The starting design was a 78-residue minibinder that laid two helices against a largely helical, greasy patch on its target, a bacterial deazaflavin-dependent oxidoreductase of the nitroreductase family.

Target: MIPPPHPNAIQRSLQTLSASAFGAKIFSYTFHHIDRPLLQATDGRFALSSLLGGLPIVILTTTGAKSGQPRAIPLIAIPDGEKIFLIASNWGGKNYPAWYHNLRANPRAKVTYGGKTRAFVAHEAKGKEYETYWQRAVDLYKGYALYKTRTGGRPIPIMVLEPRDE

Starting binder: MADLNDFTERELLVIVKILERVQKDLKPMLAKLRKEAKEQGVPDEEFIKIATDYYDKFMKILNLARNALEEKIRERRQ

This is the structural model for those sequences.
């Protein structure tokens, strides 16, 4: 239940800076060291990166592929009605993010946003579904297109989360 | 986006305390990344522009949170 994002001009300007190689490092630090404690303390209601970039930040909880333990991380989540799609860009890094591997191993996940936690089941977008979601992601944050040029030819997966009752 | 005025005095206090704790570490963190950028041959001017813009916007958000907290305290005392 994430409202559609509408970044303003100031937020879009900062998105441009965050897409550079060093901007991405600064914002990765922000996600891990600032947004995580803020989101924990406010039940998913306040994230610094969301104010700066105008995009929704959620807490994604996956099952660790090796450990079997819950792994909670902040990340940008893009709504599509009741669905959510997630871009495994890893800020343009060459490796896939851990949460992508976790969802591949166990597609069940929880998403916390605005003080609410909901269960989801993930699938990887393919074909036309992928192309549609990729275009929407780039329209919201042009940095995804820049990250694609930096992955050394690695495709950037998209995971689509569908709500699951009980 | 959550409006800072939508948070209670207690929530704003927690937000301000977290951001103030981070502020103490922010310049050392940016200095560490500057050293890394130099080792990779990135122009120092590019890093300084990004880091300065980030720091200024961080401080603006921290000050907005402080102001919202002060407003809640003033409202409670009246």
């Amino acid at each position: 239940m994430i409202p559609p994002p509408h970044p303003n001009a100031i937020q879009r300007s900062l998105q441009t800076l965050s897409a550079s190689a060093f901007g991405a490092k600064i914002f990765s630090y922000t996600f891990h060291h600032i947004d995580r404690p803020l989101l924990q303390a406010t039940d998913g209601r306040f994230a610094l990166s969301s104010l700066l970039g105008g995009l929704p930040i959620v807490i994604l909880t996956t099952t660790g592929a090796k450990s079997g333990q819950p792994r909670a991380i902040p990340l940008i989540a893009i709504p599509d009605g009741e669905k959510i799609f997630l871009i495994a860009s890893n800020w343009g890094g060459k490796n896939y993010p851990a949460w992508y591997h976790n969802l591949r191993a166990n597609p069940r996940a929880k998403v916390t946003y605005g003080g609410k936690t909901r269960a989801f089941v993930a699938h990887e977008a393919k074909g036309k579904e992928y192309e549609t979601y990729w275009q929407r992601a780039v329209d919201l944050y042009k940095g995804y297109a820049l990250y694609k040029t930096r992955t050394g030819g690695r495709p950037i997966p998209i995971m689509v989360l569908e709500p699951r009752d009980e | 986006m959550a409006d800072l005025n939508d948070f209670t005095e207690r929530e704003l206090l927690v937000i301000v305390k977290i951001l103030e704790r981070v502020q103490k570490d922010l310049k050392p963190m940016l200095a560490k990344l500057r050293k890394e950028a130099k080792e990779q041959g990135v122009p120092d001017e590019e890093f300084i522009k990004i880091a300065t813009d980030y720091y200024d916007k961080f401080m603006k958000i921290l000050n907005l949170a402080r102001n919202a907290l002060e407003e809640k305290i003033r409202e409670r005392r009246q």

All structures and outcomes here are model-based predictions, untested by experiment.

The binder's opening loop rested on target Phe46. Its first helix ran past target Leu38, Ile34, Ile26 and Phe22, with salt bridges to Arg45 and Lys25. Its second helix covered target Leu48, Leu51 and Leu52 and made a hydrogen bond to Thr30. Each variant was built on the best design so far, the incumbent.

## Variant 1: positions 37 and 42

Compared with the incumbent, the binder carrying A37I and V42F showed a large loss of predicted affinity. Binder Ala37 had rested against target Phe22, while loop residue Val42 had no stable partner. The variant could not be placed reliably, so crowding by the bigger side chains is only a guess.

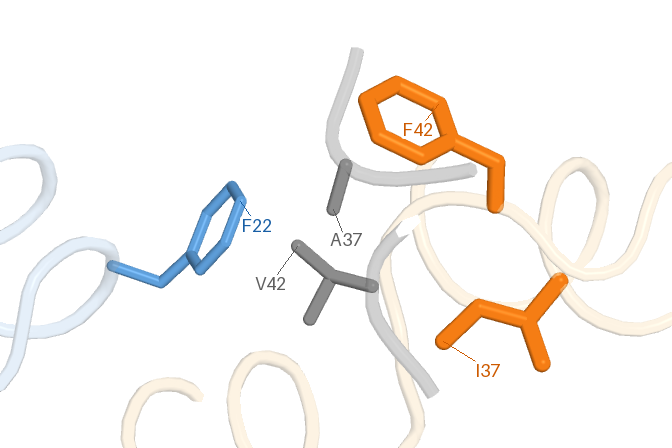
A37I and V42F near target Phe22, with the variant laid onto the earlier pose, old side chains gray, new ones orange and target residues blue. Only one of the repeated predictions is pictured each time, with dashes for its possible hydrogen bonds; some don't hold up in repeat predictions, and the text doesn't count them.

## Variant 2: positions 22, 50, 54 and 58

For V22A, I50A, Y54K and F58L together, the computed binding was weaker. Binder Tyr54 had lain against target Ile26 and Phe27 and hydrogen-bonded to Thr30; lysine merely grazed Leu51. Binder Leu58 loosened the hold on target Leu48, Ala50 lost its light contacts, and Ala22 kept target Ile34. The pose shifted, perhaps because two aromatic supports had gone at once.

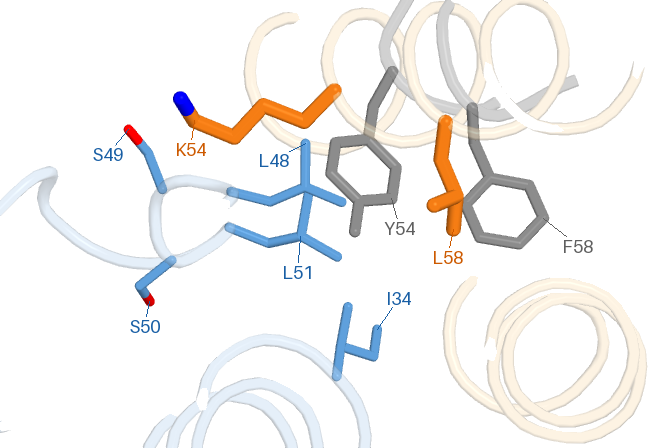
Y54K and F58L near target Ile34, Leu48 and Leu51, with the old binder laid onto the new pose.

## Variant 3: positions 18 and 54

The I18A, Y54F variant was predicted to associate far less readily than the incumbent. No trustworthy pose emerged. Alanine shortened the side chain that had covered target Pro37 and Leu38, and phenylalanine lacked the hydroxyl that had bonded to target Thr30. Either loss could have mattered.

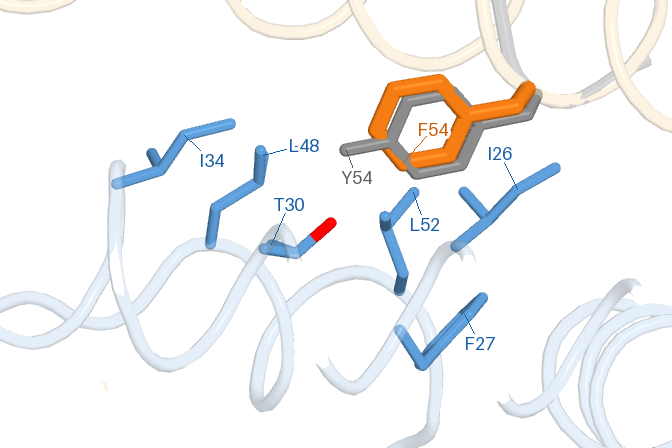
Y54F among target Ile26, Phe27, Thr30 and Ile34.

## Variant 4: positions 15 and 30

Let's talk about I15W and L30V. They hurt predicted binding badly. Binder Ile15 had nestled among target Leu38, Thr42 and Phe46; tryptophan instead met Phe46, Ala47, Leu48 and Leu51. Binder Val30 lost the leucine's contact with target Ile26. The whole binder moved, and its Leu4 and Phe7 left target Phe46, suggesting that the big ring may not have fitted the original niche.

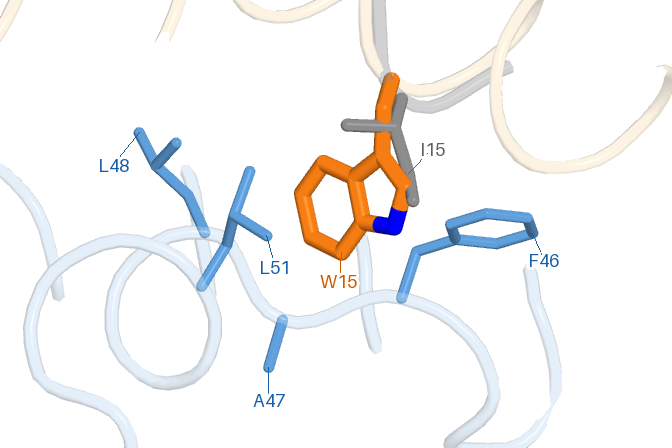
I15W beside target Phe46, Ala47, Leu48 and Leu51, with the old binder laid onto the new pose.

## Variant 5: positions 6, 37, 50 and 54

The D6Y, A37Q, I50F, Y54L variant was expected to bind far less avidly than the incumbent. Binder Asp6 had only brushed target Arg45, and Ile50 the stretch around Phe22. Both grew, as did Ala37, while position 54 lost its ring and hydroxyl. Without a dependable pose, the cause remained open.

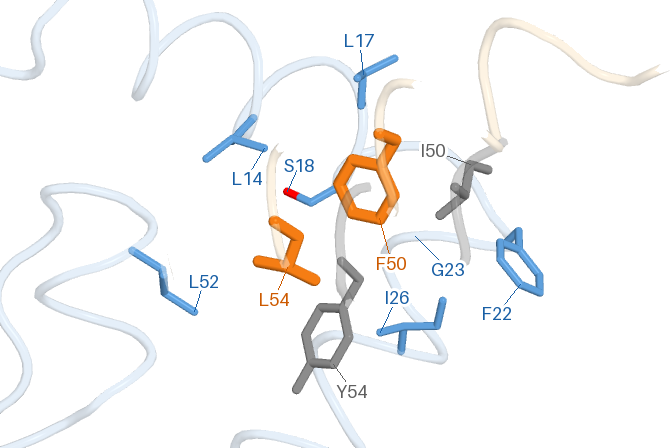
Y54L and I50F near target Leu17, Phe22, Ile26 and Leu52.

## Variant 6: positions 7 and 22

With F7K and V22L, predicted affinity fell sharply, and the binder's placement became uncertain. Binder Phe7 had leaned on target Arg45 and Phe46, so lysine traded a ring for a positive charge, potentially beside another. Leucine added bulk where binder Val22 had met target Ile34. Both were plausible liabilities.

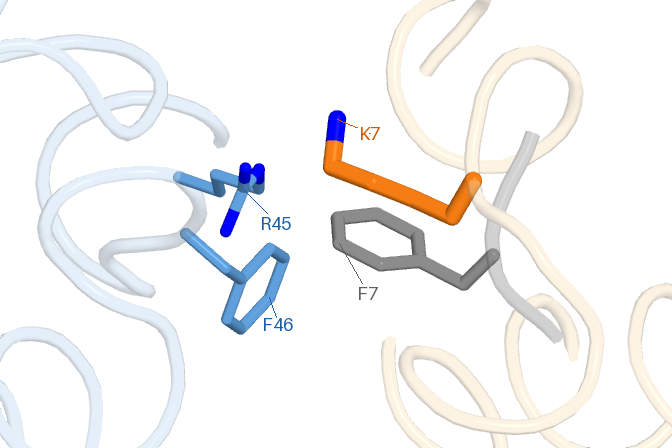
F7K beside target Arg45 and Phe46.

## Variant 7: positions 18 and 54

Computed binding was much weaker for I18S with Y54F. Again there was no convincing pose. Serine offered a small polar group where isoleucine had covered the nonpolar target Pro37 and Leu38. But the hydroxyl for target Thr30 was also missing, as in variant 3, so the two positions could not be disentangled.

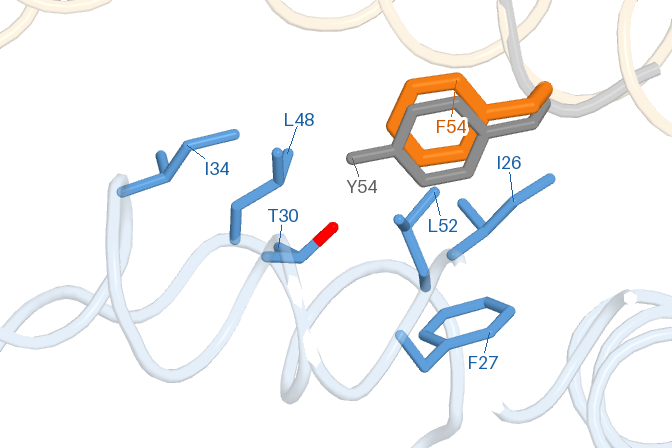
Y54F with target Phe27, Thr30, Leu48 and Leu52.

## Variant 8: positions 4 and 11

The L4F, E11A variant was modelled as associating less readily than the incumbent. Binder Phe4 sat on target Phe46 much as leucine had, but alanine gave up the salt bridge from binder Glu11 to target Arg45. That lost charge pair seemed the likelier cost.

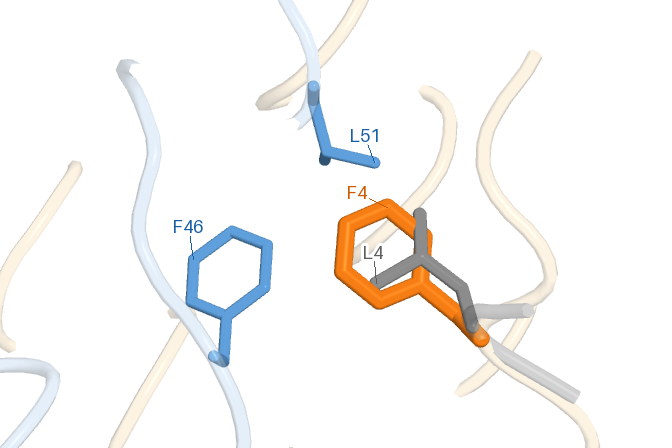
L4F near target Phe46 and Leu51.

## Variant 9: positions 14 and 50

Now consider V14K and I50V. They helped predicted binding, and both were carried forward. Binder Val14 had scarcely reached target Ala41, whereas lysine lay against it, presumably using its long hydrocarbon stem. Binder Val50 traded isoleucine's glancing contacts for packing on target Leu17, which binder Asp53 released. Binder Leu33 also gained target Lys25. Neither swap could claim the credit alone.

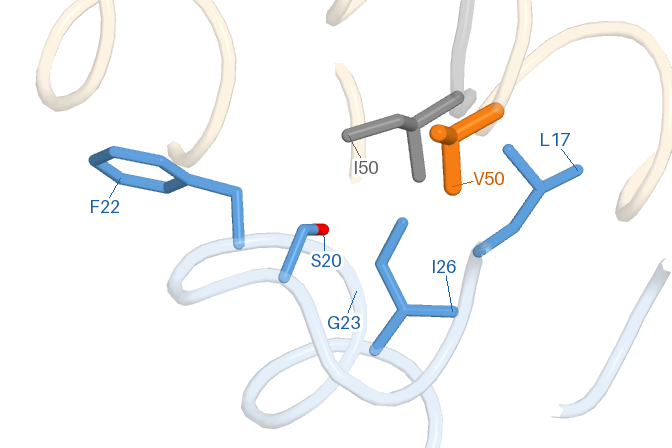
I50V among target Leu17, Ser20, Phe22 and Ile26.

## Variant 10: positions 15, 26, 36 and 61

The I15L, L26M, E36D, I61F variant was predicted to bind much less avidly than the new incumbent. It found no credible pose. The swaps reshaped the side chain facing target Leu38, altered a faint contact with Tyr29, shortened the acid paired with Lys25, and put a ring where isoleucine had met Leu48 and Leu51. No single culprit could be identified.

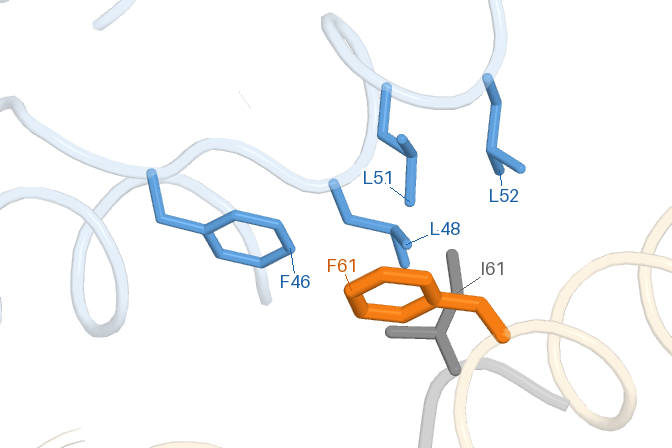
I61F near target Phe46, Leu48, Leu51 and Leu52.

## Variant 11: positions 7, 22, 25 and 58

Against the incumbent, the binder carrying F7Y, V22A, D25E and F58Y gained predicted affinity, and all four swaps stayed. Binder Tyr7 kept the ring on target Arg45 and Phe46 and, though it no longer packed on Thr42, added a hydrogen bond to the Arg45 backbone. The longer binder Glu25 hydrogen-bonded to target Tyr29. Binder Ala22 and Tyr58 both retained target Ile34, and Tyr58 also held Leu48. Adding polar bonds while preserving most packing may explain the gain.

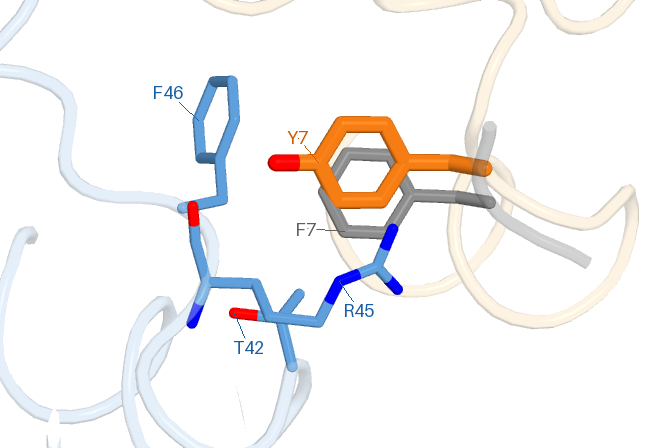
F7Y beside target Thr42, Arg45 and Phe46.

## Variant 12: positions 4 and 54

For L4M with Y54W, computed binding was weaker. Binder Met4 still touched target Phe46. Tryptophan at 54 lay on target Ile26, Thr30 and Ile34, but lost Phe27 and the hydrogen bond to Thr30, while binder Tyr58 came off Ile34. The larger ring may have displaced its neighbour, although the methionine could also have contributed.

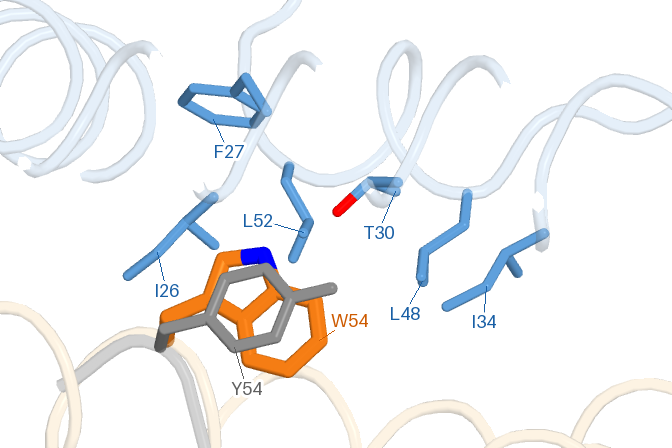
Y54W among target Ile26, Phe27, Thr30 and Ile34.

## Variant 13: positions 40 and 47

The Q40D, F47I variant was predicted to associate more readily, and it became the incumbent. Binder Gln40 had only skimmed target Lys25; aspartate formed a salt bridge with it, while the one from binder Glu36 disappeared. Binder Ile47 stayed on target Phe22, now joined by binder Leu33 and Arg34 as Val42 withdrew, and binder Glu46 bonded to the backbone of target Ala21. The smaller isoleucine may have let this end settle closer. The gain came even though binder Glu25 lost its bond to target Tyr29.

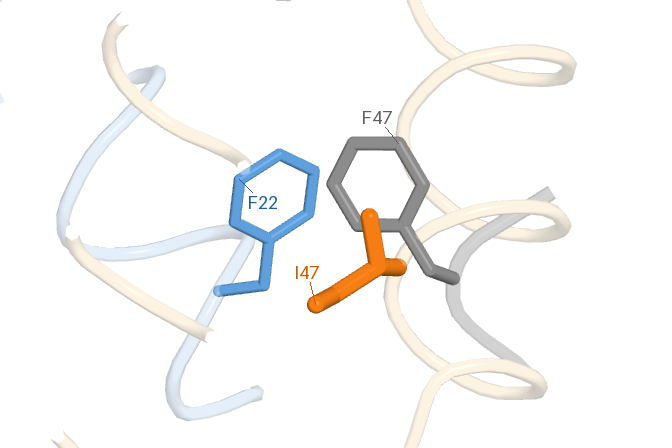
F47I against target Phe22.

## Variant 14: positions 46 and 50

Let's turn to E46Q and V50L. They hurt predicted binding. Binder Glu46 had touched target Ser20 and hydrogen-bonded to the backbone of Ala21 and Phe22; glutamine held none of these. An acid suits the exposed backbone amides at the start of a helix, which may explain the loss. Binder Leu50 kept valine's contact with target Phe22 and added Leu17, yet the pair still fell short.

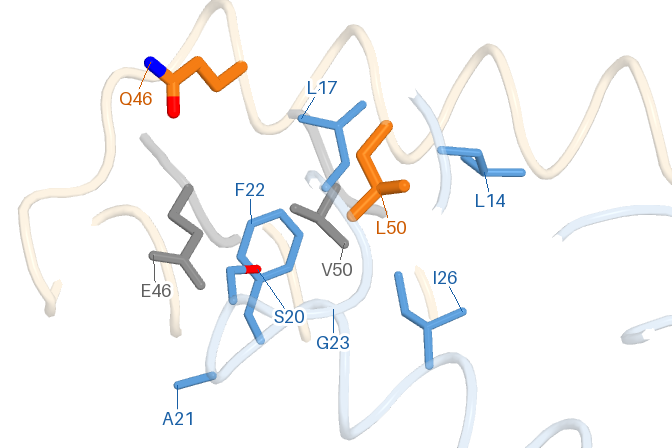
V50L and E46Q near target Leu17, Ser20, Ala21 and Phe22.

## Variant 15: positions 11 and 15

The E11R, I15L variant was expected to bind far less avidly than the incumbent. Binder Arg11 lay on target Thr42, but replaced the salt bridge to Arg45 with a probably repulsive meeting of positive charges. Binder Leu15 kept target Thr42 and Phe46 but lost Leu38, and binder Tyr7 stopped packing on target Arg45.

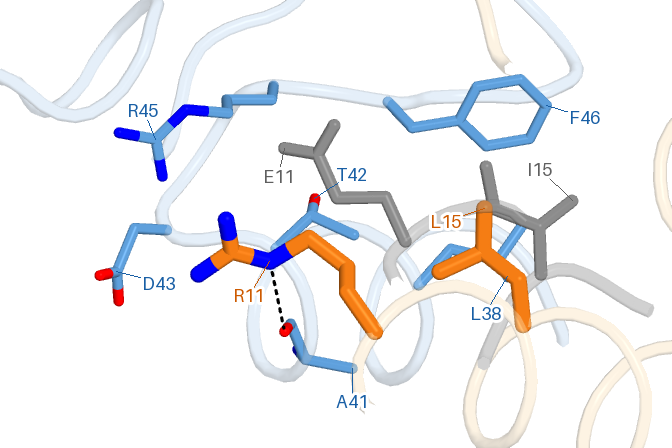
I15L and E11R near target Leu38, Thr42, Arg45 and Phe46.

## What the target wanted

The best design overall was variant 13, carrying F7Y, V14K, V22A, D25E, Q40D, F47I, I50V and F58Y. It was predicted to bind far better than the start, with a confidently modelled interface.

Final binder: MADLNDYTERELLKIVKILERAQKELKPMLAKLRKEAKEDGVPDEEIIKVATDYYDKYMKILNLARNALEEKIRERRQ

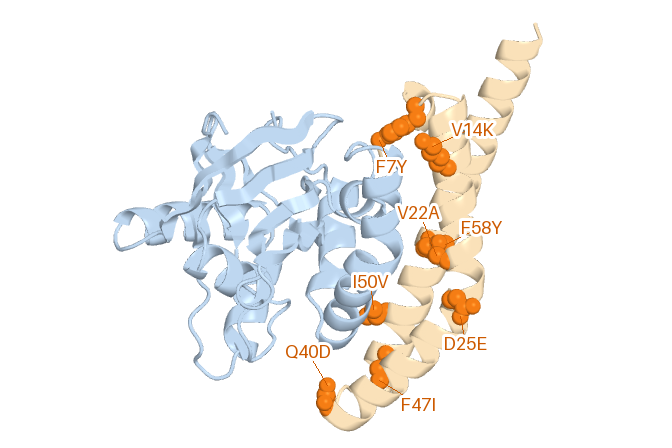
The final complex, target pale blue and binder pale orange, with side chains that differ from the start as orange spheres.

Because swaps always came in groups, the lessons for single positions are inferences. The predictions favored a hydrophobic core on the binder: Ile15 and Ile18 over target Leu38, Leu30 on target Ile26, an aromatic at 58 and Ile61 over target Leu48, and compact Ala37, Ile47 and Val50 around target Phe22. They favored tyrosine at binder positions 7 and 54, where rings supplied packing and hydroxyls could bond to the target's Arg45 backbone and Thr30. Around the rim, they favored Lys14 along target Ala41 and acids at binder positions 11, 40 and 46, facing target Arg45, Lys25 and the Ala21–Phe22 backbone.

The predictions argued against positive charge near target Arg45, extra bulk at binder positions 37 and 50, and small residues at 18. Every variant that replaced binder Ile15 or Tyr54 also fared worse, so those are the first side chains to preserve.